Biochemist: The target is a bacterial restriction endonuclease subunit S.

Target sequence: MTTNKNHNSPNVPNLRFPEFEGEWKIVSLQEIASINPKSEPLQNRFFYIDLEAVEKGELRKIQEILQEEAPSRAQRVINNNDILFQCVRPYQKNNYIHKEPNTSMTQWVASTGYAQIRTTESPNYIYHLLNTDGFNRKVMVRCTGSSYPAINSEDLSTIHFYLSTDKNEQCKIARLLDLLDERIATQNKIIE

Starting binder: MEEEKEIEITLEDLYQASKFLAYKSKKEGEPPFFFDPSRYEEFLELLENLAEDEEKNKEISEAFKELFRNYMSNEKNKKEFEEYKEELKK

Co-folded model of the target and the binder:
Amino acid sequence: MTTNKNHNSPNVPNLRFPEFEGEWKIVSLQEIASINPKSEPLQNRFFYIDLEAVEKGELRKIQEILQEEAPSRAQRVINNNDILFQCVRPYQKNNYIHKEPNTSMTQWVASTGYAQIRTTESPNYIYHLLNTDGFNRKVMVRCTGSSYPAINSEDLSTIHFYLSTDKNEQCKIARLLDLLDERIATQNKIIE
Amino acid sequence: MEEEKEIEITLEDLYQASKFLAYKSKKEGEPPFFFDPSRYEEFLELLENLAEDEEKNKEISEAFKELFRNYMSNEKNKKEFEEYKEELKK
């Protein structure tokens, strides 16, 4: 099977927008992203995102706290387009992509319960990729603990996956998935 | 592929295509897909409960139609989908 060019390449997605061609490549997360990049110093006040702040990819509470009263886990200063990957009970898929720039007056800080992922690829594309069952299965295999499974950032960073090599393809895929998420979120609010 | 317009994709076609792609995604393990089976199921639920927000629903539907037309332009894929539809009759 491995040498016969008459078969479809396994690196070409079956489901694809027609304007894109070529193979997807296998990469590790650390090859295309900085994991837990060095944090800027904490300001005296900041908005804090703990593990309870995110539900189904949405920020459900916003809390501004003083540094002097901050929990010890309040350490990761995040930027616009950073992804927060929930490392504890990752099967819940409570990951978050941050869409707010820091300013001299506002800073956002995340709990060390997240792995902070800063990518050079399309951030929304990577966010959706990290939410797939395929990626999550690889995460779960690397977890420790039976009733409270958790993955450390080093193990997360070495996970491999297929990546579209065309940024336009990444963006088009991400657009569709963003729209789907938005529509589902709107529908859920109506039912409430 | 200007000539593929000879067959219009209906909502029923899109529904069956989404179920097929969910089935195929589960069976093949780690293909280079950007969709989980659960994402197809969410899309199916939206189709069943379509209502007021036609602009965003239309963009989603058109994107899935575009993806499916491209999928079906491959004869092997087309044959697999037709075989899947025959199995559904039982």
């Amino acid at each position: 099977m491995t040498t016969n060019k008459n078969h479809n390449s396994p690196n070409v997605p079956n489901l694809r927008f027609p304007e894109f061609e070529g193979e997807w490549k296998i990469v590790s997360l650390q090859e295309i992203a900085s994991i837990n990049p060095k944090s800027e110093p904490l300001q005296n006040r900041f908005f804090y995102i703990d593990l309870e702040a995110v539900e189904k990819g949405e920020l459900r509470k916003i809390q501004e706290i003083l540094q002097e009263e901050a929990p010890s886990r309040a350490q990761r200063v995040i930027n616009n387009n950073d992804i927060l990957f929930q490392c504890v009970r990752p099967y819940q898929k409570n990951n978050y992509i941050h869409k707010e720039p820091n300013t001299s007056m506002t800073q956002w800080v995340a709990s060390t319960g997240y792995a902070q992922i800063r990518t050079t690829e399309s951030p929304n594309y990577i966010y959706h990729l990290l939410n797939t069952d395929g990626f999550n299965r690889k995460v779960m295999v690397r977890c420790t603990g039976s009733s409270y499974p958790a993955i450390n950032s080093e193990d997360l960073s070495t996970i491999h996956f297929y990546l579209s090599t065309d940024k336009n393809e990444q963006c088009k895929i991400a657009r569709l998935l963003d729209l789907l998420d938005e529509r589902i979120a709107t529908q859920n609010k109506i039912i409430e | 592929m200007e000539e593929e317009k000879e067959i219009e994709i209906t909502l029923e076609d899109l529904y069956q295509a989404s179920k097929f792609l969910a089935y195929k995604s589960k069976k093949e393990g780690e293909p280079p897909f950007f969709f989980d089976p659960s994402r197809y199921e969410e899309f199916l639920e939206l189709l069943e409960n379509l209502a007021e927000d036609e602009e965003k629903n239309k963009e989603i539907s058109e994107a899935f139609k575009e993806l499916f037309r491209n999928y079906m332009s491959n004869e092997k894929n087309k044959k697999e989908f037709e075989e899947y539809k025959e199995e559904l009759k039982k």

Structural biologist: All structures and binding effects here are computed, and none has been tested experimentally.

Biochemist: The first design swaps binder Leu46→Glu and Asp53→Thr. Leu46, in helix 2, packs against target Arg183, Ile184 and Gln187; loop residue Asp53 has no steady partner. Is that favourable?

Structural biologist: The prediction is neutral, so the starting binder remains the baseline. Glu46 hydrogen-bonds to target Gln187, perhaps offsetting the lost packing, while Thr53 stays free.

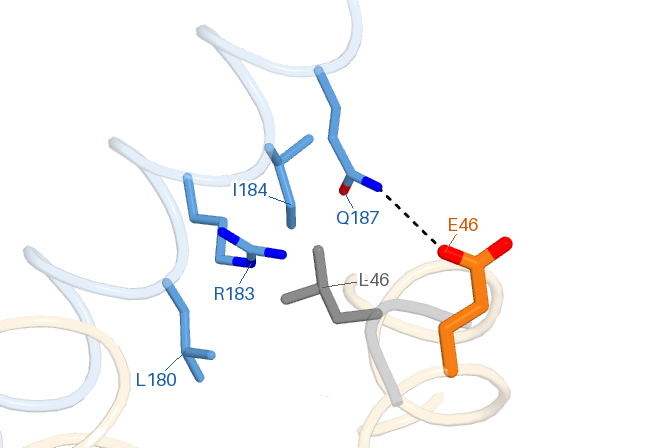
Leu46→Glu beside target Arg183, Ile184 and Gln187, with the old side chain gray, the new orange and target residues blue. Here and below, any dashes link polar atoms that lie close in one sampled model; the text counts only contacts that most of the models share.

Biochemist: With Phe33→Leu, Glu66→Tyr and Leu67→Lys, is the modelled complex more or less stable? Loop residue Phe33 touches target Leu15. In helix 3, Glu66 meets target Phe17, Pro18 and Lys172, and Leu67 covers target Leu15, Arg16 and Phe17.

Structural biologist: Far less stable, by prediction, with no reliable placement of the binder. Burying lysine's charge against greasy side chains is a plausible cause, though it isn't isolated.

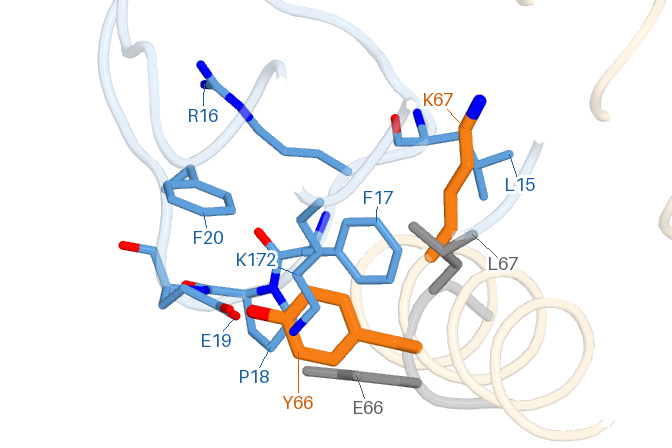
Glu66→Tyr and Leu67→Lys, overlaid on the baseline pose, near target Leu15, Phe17 and Lys172.

Biochemist: Are Glu42→Gly and Leu46→Val expected to loosen the hold? Both old helix 2 residues lean on target Ile184.

Structural biologist: No, the modelled hold is about the same. Gly42 loses contact and Val46 keeps only target Arg183, suggesting this packing is dispensable.

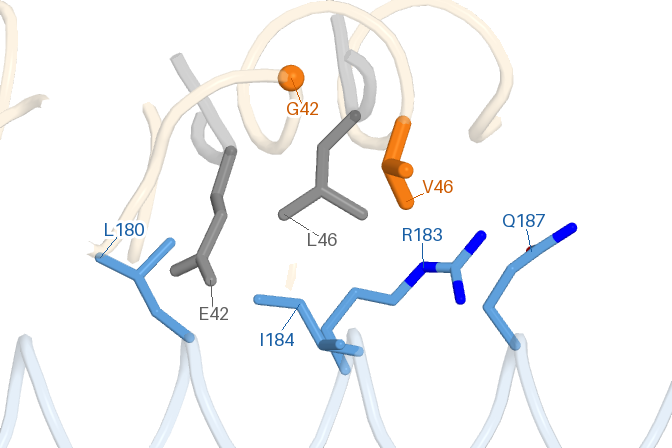
Glu42→Gly and Leu46→Val near target Arg183 and Ile184.

Biochemist: Do Pro32→Tyr, Ile60→Leu and Leu67→Ala enhance computed affinity? Loop residue Pro32 nestles against target Pro10 through Pro13, Trp24 and Tyr162; Ile60, in helix 3, touches target Leu176 and Leu179.

Structural biologist: No, predicted affinity is comparable. Tyr32 touches less but hydrogen-bonds to the target's Pro10 backbone. Leu60 meets target Leu176 and Leu180, and Ala67 still reaches target Leu15 and Phe17, so a small nonpolar residue apparently suffices there.

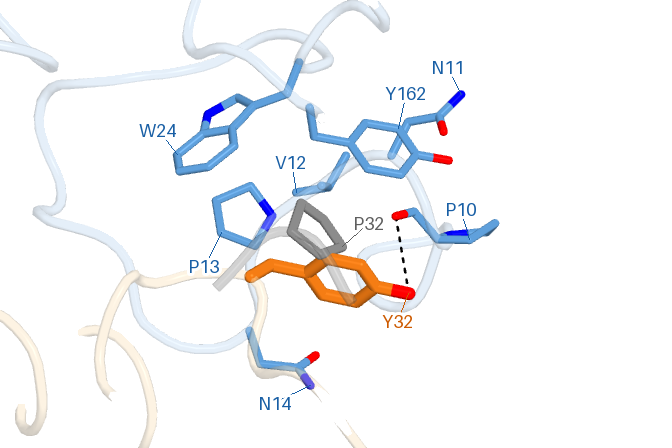
Pro32→Tyr beside target Pro10, Pro13 and Trp24.

Biochemist: Is a design with Asp36→Pro and Asp53→Tyr predicted to bind weaker or stronger? Loop residue Asp36 salt-bridges target Lys93, touches target Thr132 and hydrogen-bonds to the target's Asp133 backbone.

Structural biologist: Weaker, the prediction says. Pro36 only grazes that target loop, and Tyr53 finds no partner. Losing the polar bonds may contribute, as may proline's rigidity.

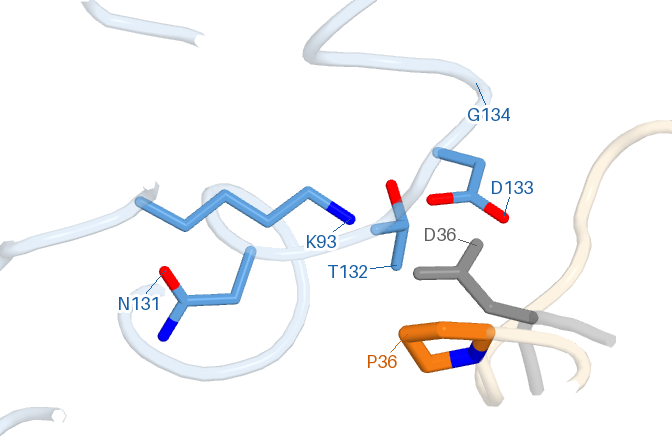
Asp36→Pro near target Lys93, Thr132 and Asp133.

Biochemist: Is Leu46→Met with Asn74→Met a favourable change? Asn74 sits in a loop without steady target contact.

Structural biologist: It's predicted neither to help nor to harm. Met46 retains target Arg183 and Met74 reaches target His7, but that peripheral contact seems worth little.

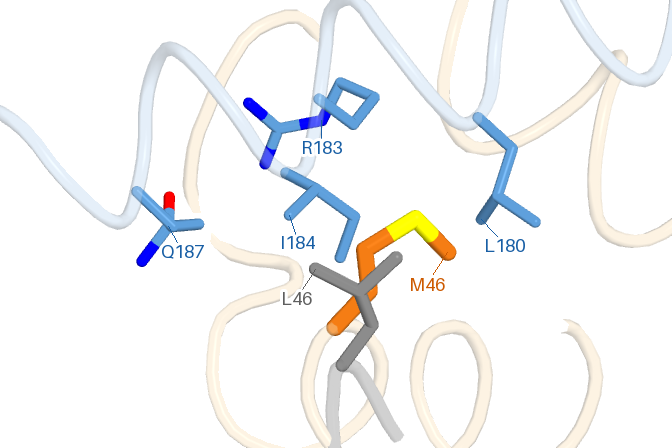
Leu46→Met beside target Arg183 and Ile184.

Biochemist: What happens to predicted stability with Asp36→Asn, Leu46→Gln and Ile60→Tyr? The old residues contact target Lys93, Ile184 and Leu176, respectively.

Structural biologist: The modelled complex is less stable. Asn36 and Gln46 only brush the target, while Tyr60 trades target Leu176 for Arg183. Any of these losses could be responsible.

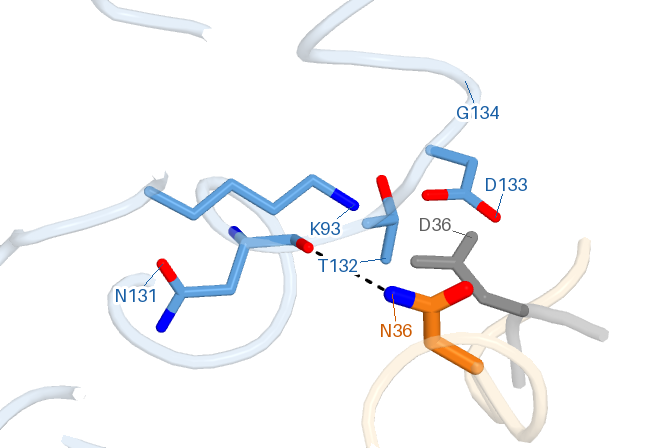
Asp36→Asn near target Lys93, Thr132 and Asp133.

Biochemist: Do Glu28→Thr, Phe33→Tyr and Asp53→Ser reduce the modelled hold? Only Phe33 has a steady partner, target Leu15.

Structural biologist: No, the predicted hold is essentially unchanged. Tyr33 leaves Leu15 and skims target Thr132, while the others remain free. The original ring's contact looks expendable.

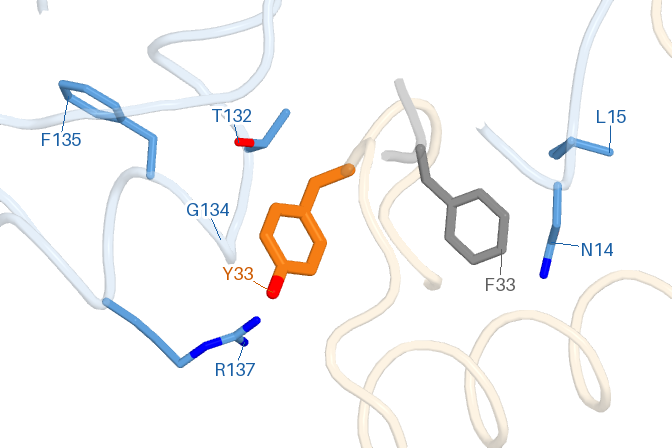
Phe33→Tyr near target Leu15 and Thr132.

Biochemist: Is predicted affinity enhanced by Asp36→Lys, Phe43→Gln and Asp53→Glu? Asp36 pairs with target Lys93, and Phe43, in helix 2, rests on target Leu180.

Structural biologist: No, computed affinity is diminished. Lys36 hydrogen-bonds to target His128, Gln43 shifts to target Ile184, and Glu53 salt-bridges target Arg183. These may not repay the lost aspartate bonds and aromatic packing.

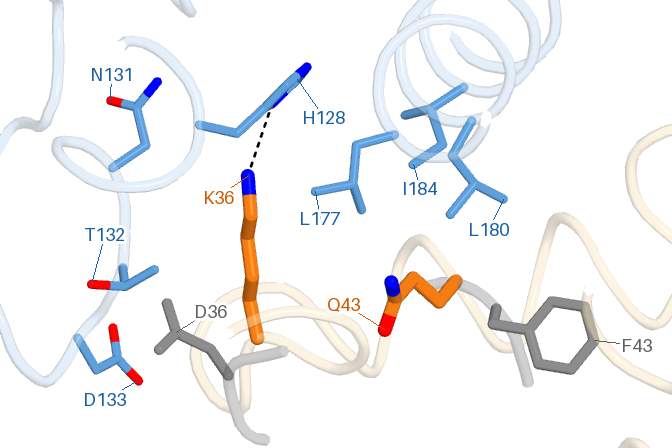
Asp36→Lys and Phe43→Gln near target His128, Leu180 and Ile184.

Biochemist: Is the expected binding weaker or stronger with Glu42→Ser and Leu47→Phe? Glu42 touches target Ile184; Leu47, on the same binder helix, has no steady partner.

Structural biologist: Roughly equal in the prediction. Neither replacement engages the target, again suggesting that Glu42 contributes little.

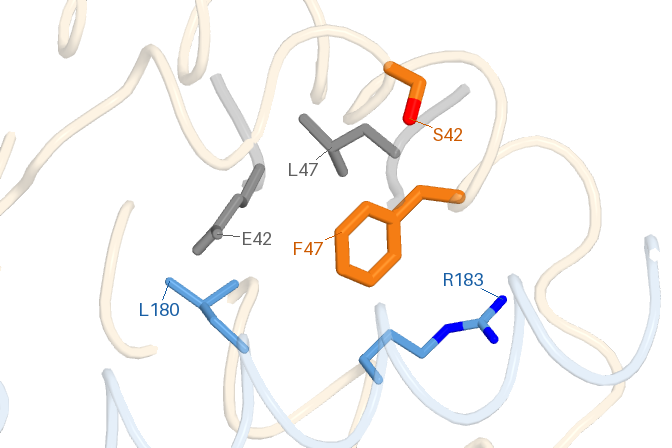
Glu42→Ser and Leu47→Phe near target Leu180 and Arg183, with the old binder superimposed on the new pose.

Biochemist: Are Leu21→Val, Asp53→Glu and Leu67→Phe favourable? Leu21, in helix 1, shares target Leu15 with Leu67.

Structural biologist: No, they're predicted to be unfavourable. Val21 keeps Leu15, Glu53 pairs with target Arg183, and Phe67 adds target Leu176 to its existing partners. The contacts don't explain the decline.

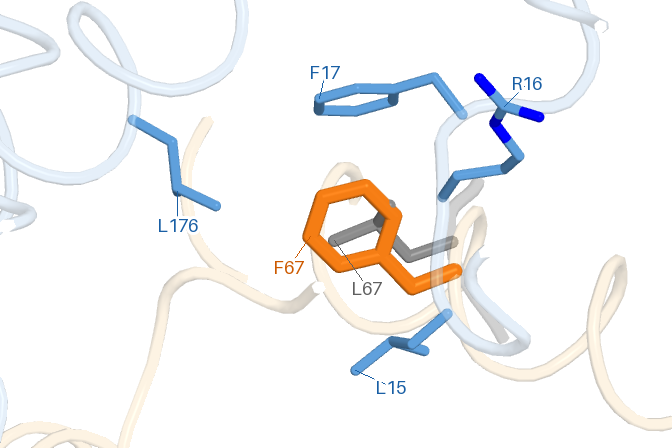
Leu67→Phe beside target Leu15, Phe17 and Leu176.

Biochemist: Would Pro32→Val and Phe35→Tyr make the predicted complex more or less stable? Pro32 sits against target Pro13 and Trp24, and Phe35, in the same loop, against target Leu177.

Structural biologist: About equally stable, as modelled. Val32 only skims target Pro13 through Leu15, and Tyr35 grazes Leu177. Why the thinner packing costs nothing is unclear.

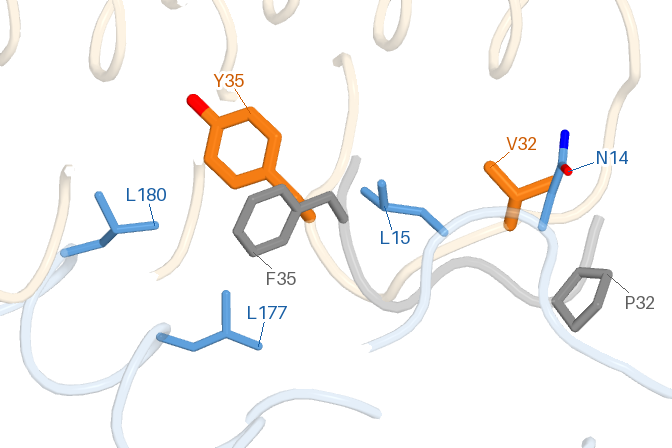
Pro32→Val and Phe35→Tyr near target Leu15 and Leu177, with the old binder superimposed on the new pose.

Biochemist: Are Glu59→Thr and Glu66→Lys expected to weaken the hold? These helix 3 glutamates salt-bridge target Arg175 and Lys172, respectively.

Structural biologist: No, the computed hold is similar. Thr59 keeps packing against target Leu179, while Lys66 faces the like charge of Lys172. Both bridges vanish, so they probably add little, as is common for exposed ion pairs.

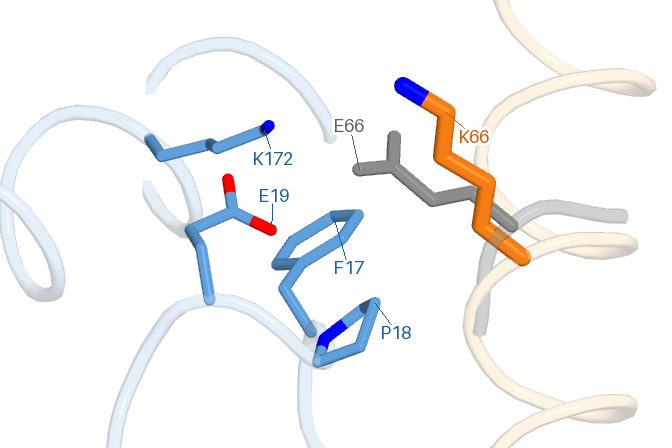
Glu66→Lys near target Glu19 and Lys172.

Biochemist: Do Phe34→Tyr, Leu46→Phe and Lys76→Met enhance modelled affinity? Loop residue Phe34 packs against target Ile173 and Leu177, Leu46 lies on the same target helix, and Lys76, in helix 4, brushes target Asn8.

Structural biologist: No, predicted affinity falls sharply, and the binder sits differently. Tyr34 and Phe46 lose contact, while Met76 makes a backbone hydrogen bond with target Asn14. A hydroxyl may suit the oily site of position 34 poorly, but the other swaps could share the blame.

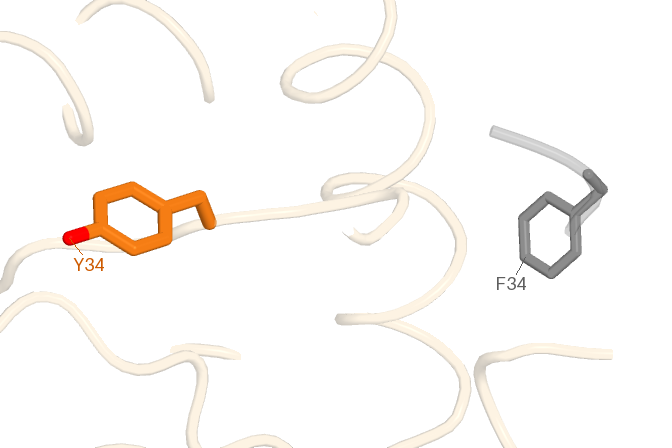
Phe34→Tyr, with the old binder superimposed on the new pose and no target residue near enough to draw.

Biochemist: With Glu28→Val, Glu30→Asn and Leu67→Lys, is the design predicted to bind weaker or stronger? Glu28 is free, loop residue Glu30 salt-bridges target Lys138, and Leu67 covers target Leu15 and Phe17.

Structural biologist: Much weaker, by prediction, with no trustworthy arrangement. Both designs carrying Lys67 fare this way despite different companion swaps, strengthening the suspicion that this patch rejects charge.

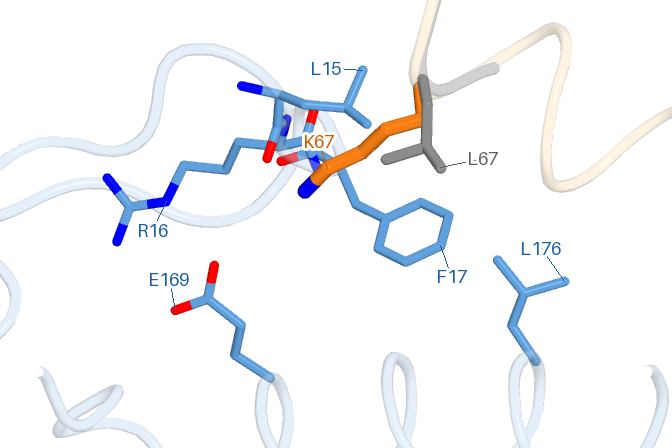
Leu67→Lys, overlaid on the baseline pose, near target Leu15, Phe17 and Leu176.

Biochemist: Are Leu21→Phe, Asp36→Tyr and Asn57→Gln favourable? Leu21 touches target Leu15, Asp36 bonds to target Lys93 and Asp133, and Asn57, in helix 3, hydrogen-bonds to target Arg183.

Structural biologist: They're predicted to be neutral. Phe21 and Gln57 pack against the same partners, and Tyr36 rests on target Thr132. So aspartate isn't essential; perhaps ring packing compensates where proline, asparagine and lysine don't.

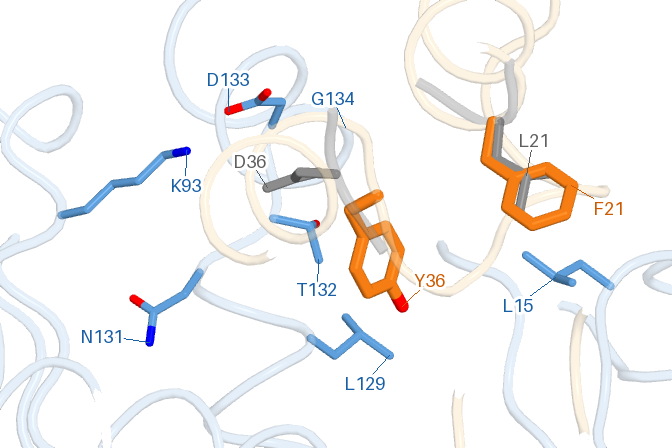
Asp36→Tyr and Leu21→Phe near target Thr132 and Leu15.

Biochemist: Is the modelled complex more or less stable with Pro31→Leu and Phe33→Gln? Loop residue Pro31 has no steady partner, and Phe33 touches target Leu15.

Structural biologist: More stable in the prediction, and this design becomes the baseline. Leu31 and Gln33 only graze target Tyr162 and Trp24, respectively. Elsewhere, binder Leu14 gains target Leu15 and binder Glu30 gains Tyr162, while binder Asp36 loses its salt bridge. The loop may settle better, though neither swap can be credited alone.

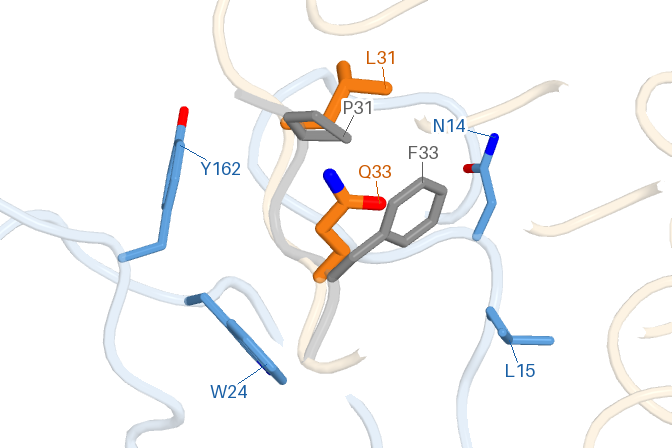
Pro31→Leu and Phe33→Gln near target Trp24 and Tyr162.

Biochemist: On that baseline, do Phe34→Leu, Glu42→Asp and Ile60→Leu reduce the computed hold? Phe34 now touches target Trp24 and Ile173, Glu42 target Ile184, and Ile60 target Leu176, Leu179 and Leu180.

Structural biologist: No, the predicted hold becomes firmer, and these swaps are kept. Leu34 retains its partners and adds target Pro13, Leu15, Arg16 and Phe17. Asp42 adds target Leu180, Leu60 adds target Arg183, and binder Glu30 gains a salt bridge to target Arg137. Leucine may fit the hydrophobic hollow better than a flat ring, although the swaps aren't separated.

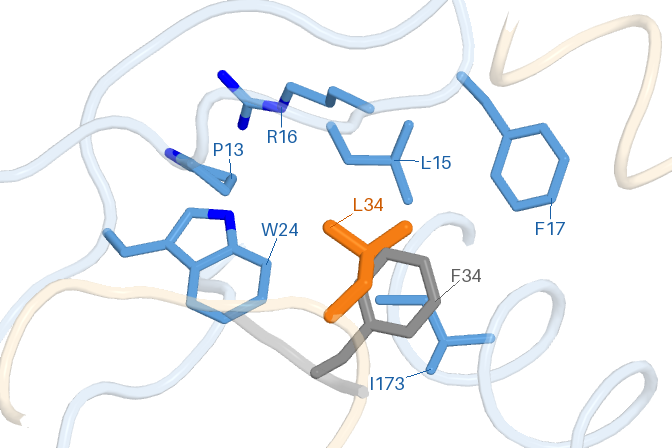
Phe34→Leu among target Pro13, Leu15, Phe17, Trp24 and Ile173.

Biochemist: Which design is best overall?

Structural biologist: That last one, which combines Pro31→Leu, Phe33→Gln, Phe34→Leu, Glu42→Asp and Ile60→Leu in a confidently modelled complex.

Final binder: MEEEKEIEITLEDLYQASKFLAYKSKKEGELPQLFDPSRYEDFLELLENLAEDEEKNKELSEAFKELFRNYMSNEKNKKEFEEYKEELKK

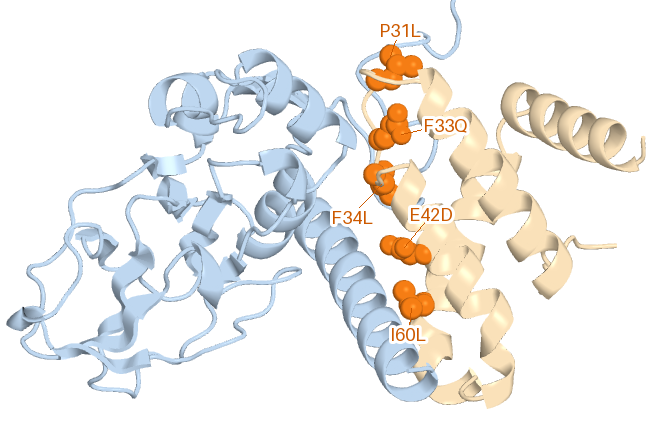
The whole final complex, with the target pale blue, the binder pale orange and side chains changed from the start as orange spheres.

Biochemist: What does this target want from a binder?

Structural biologist: The predictions favor nonpolar coverage of the target's loop around Leu15 and Phe17 and its helix from Ile173 to Leu180. Binder Leu34 spans both, Leu67 covers the loop, and Phe35, Leu60 and Phe64 meet the helix. Leucine suits binder positions 34, 60 and 67, and the binder's loop does well with Leu31 and Gln33 together.

At binder position 36, aspartate or tyrosine is acceptable, while proline, asparagine and lysine appear only in designs predicted to be weaker. Positions 32, 42 and 46 tolerate several substitutions, and the salt bridges from 59 and 66 look optional. Above all, the predictions argue against lysine at 67 and, more tentatively, tyrosine at 34, though each comes with other swaps.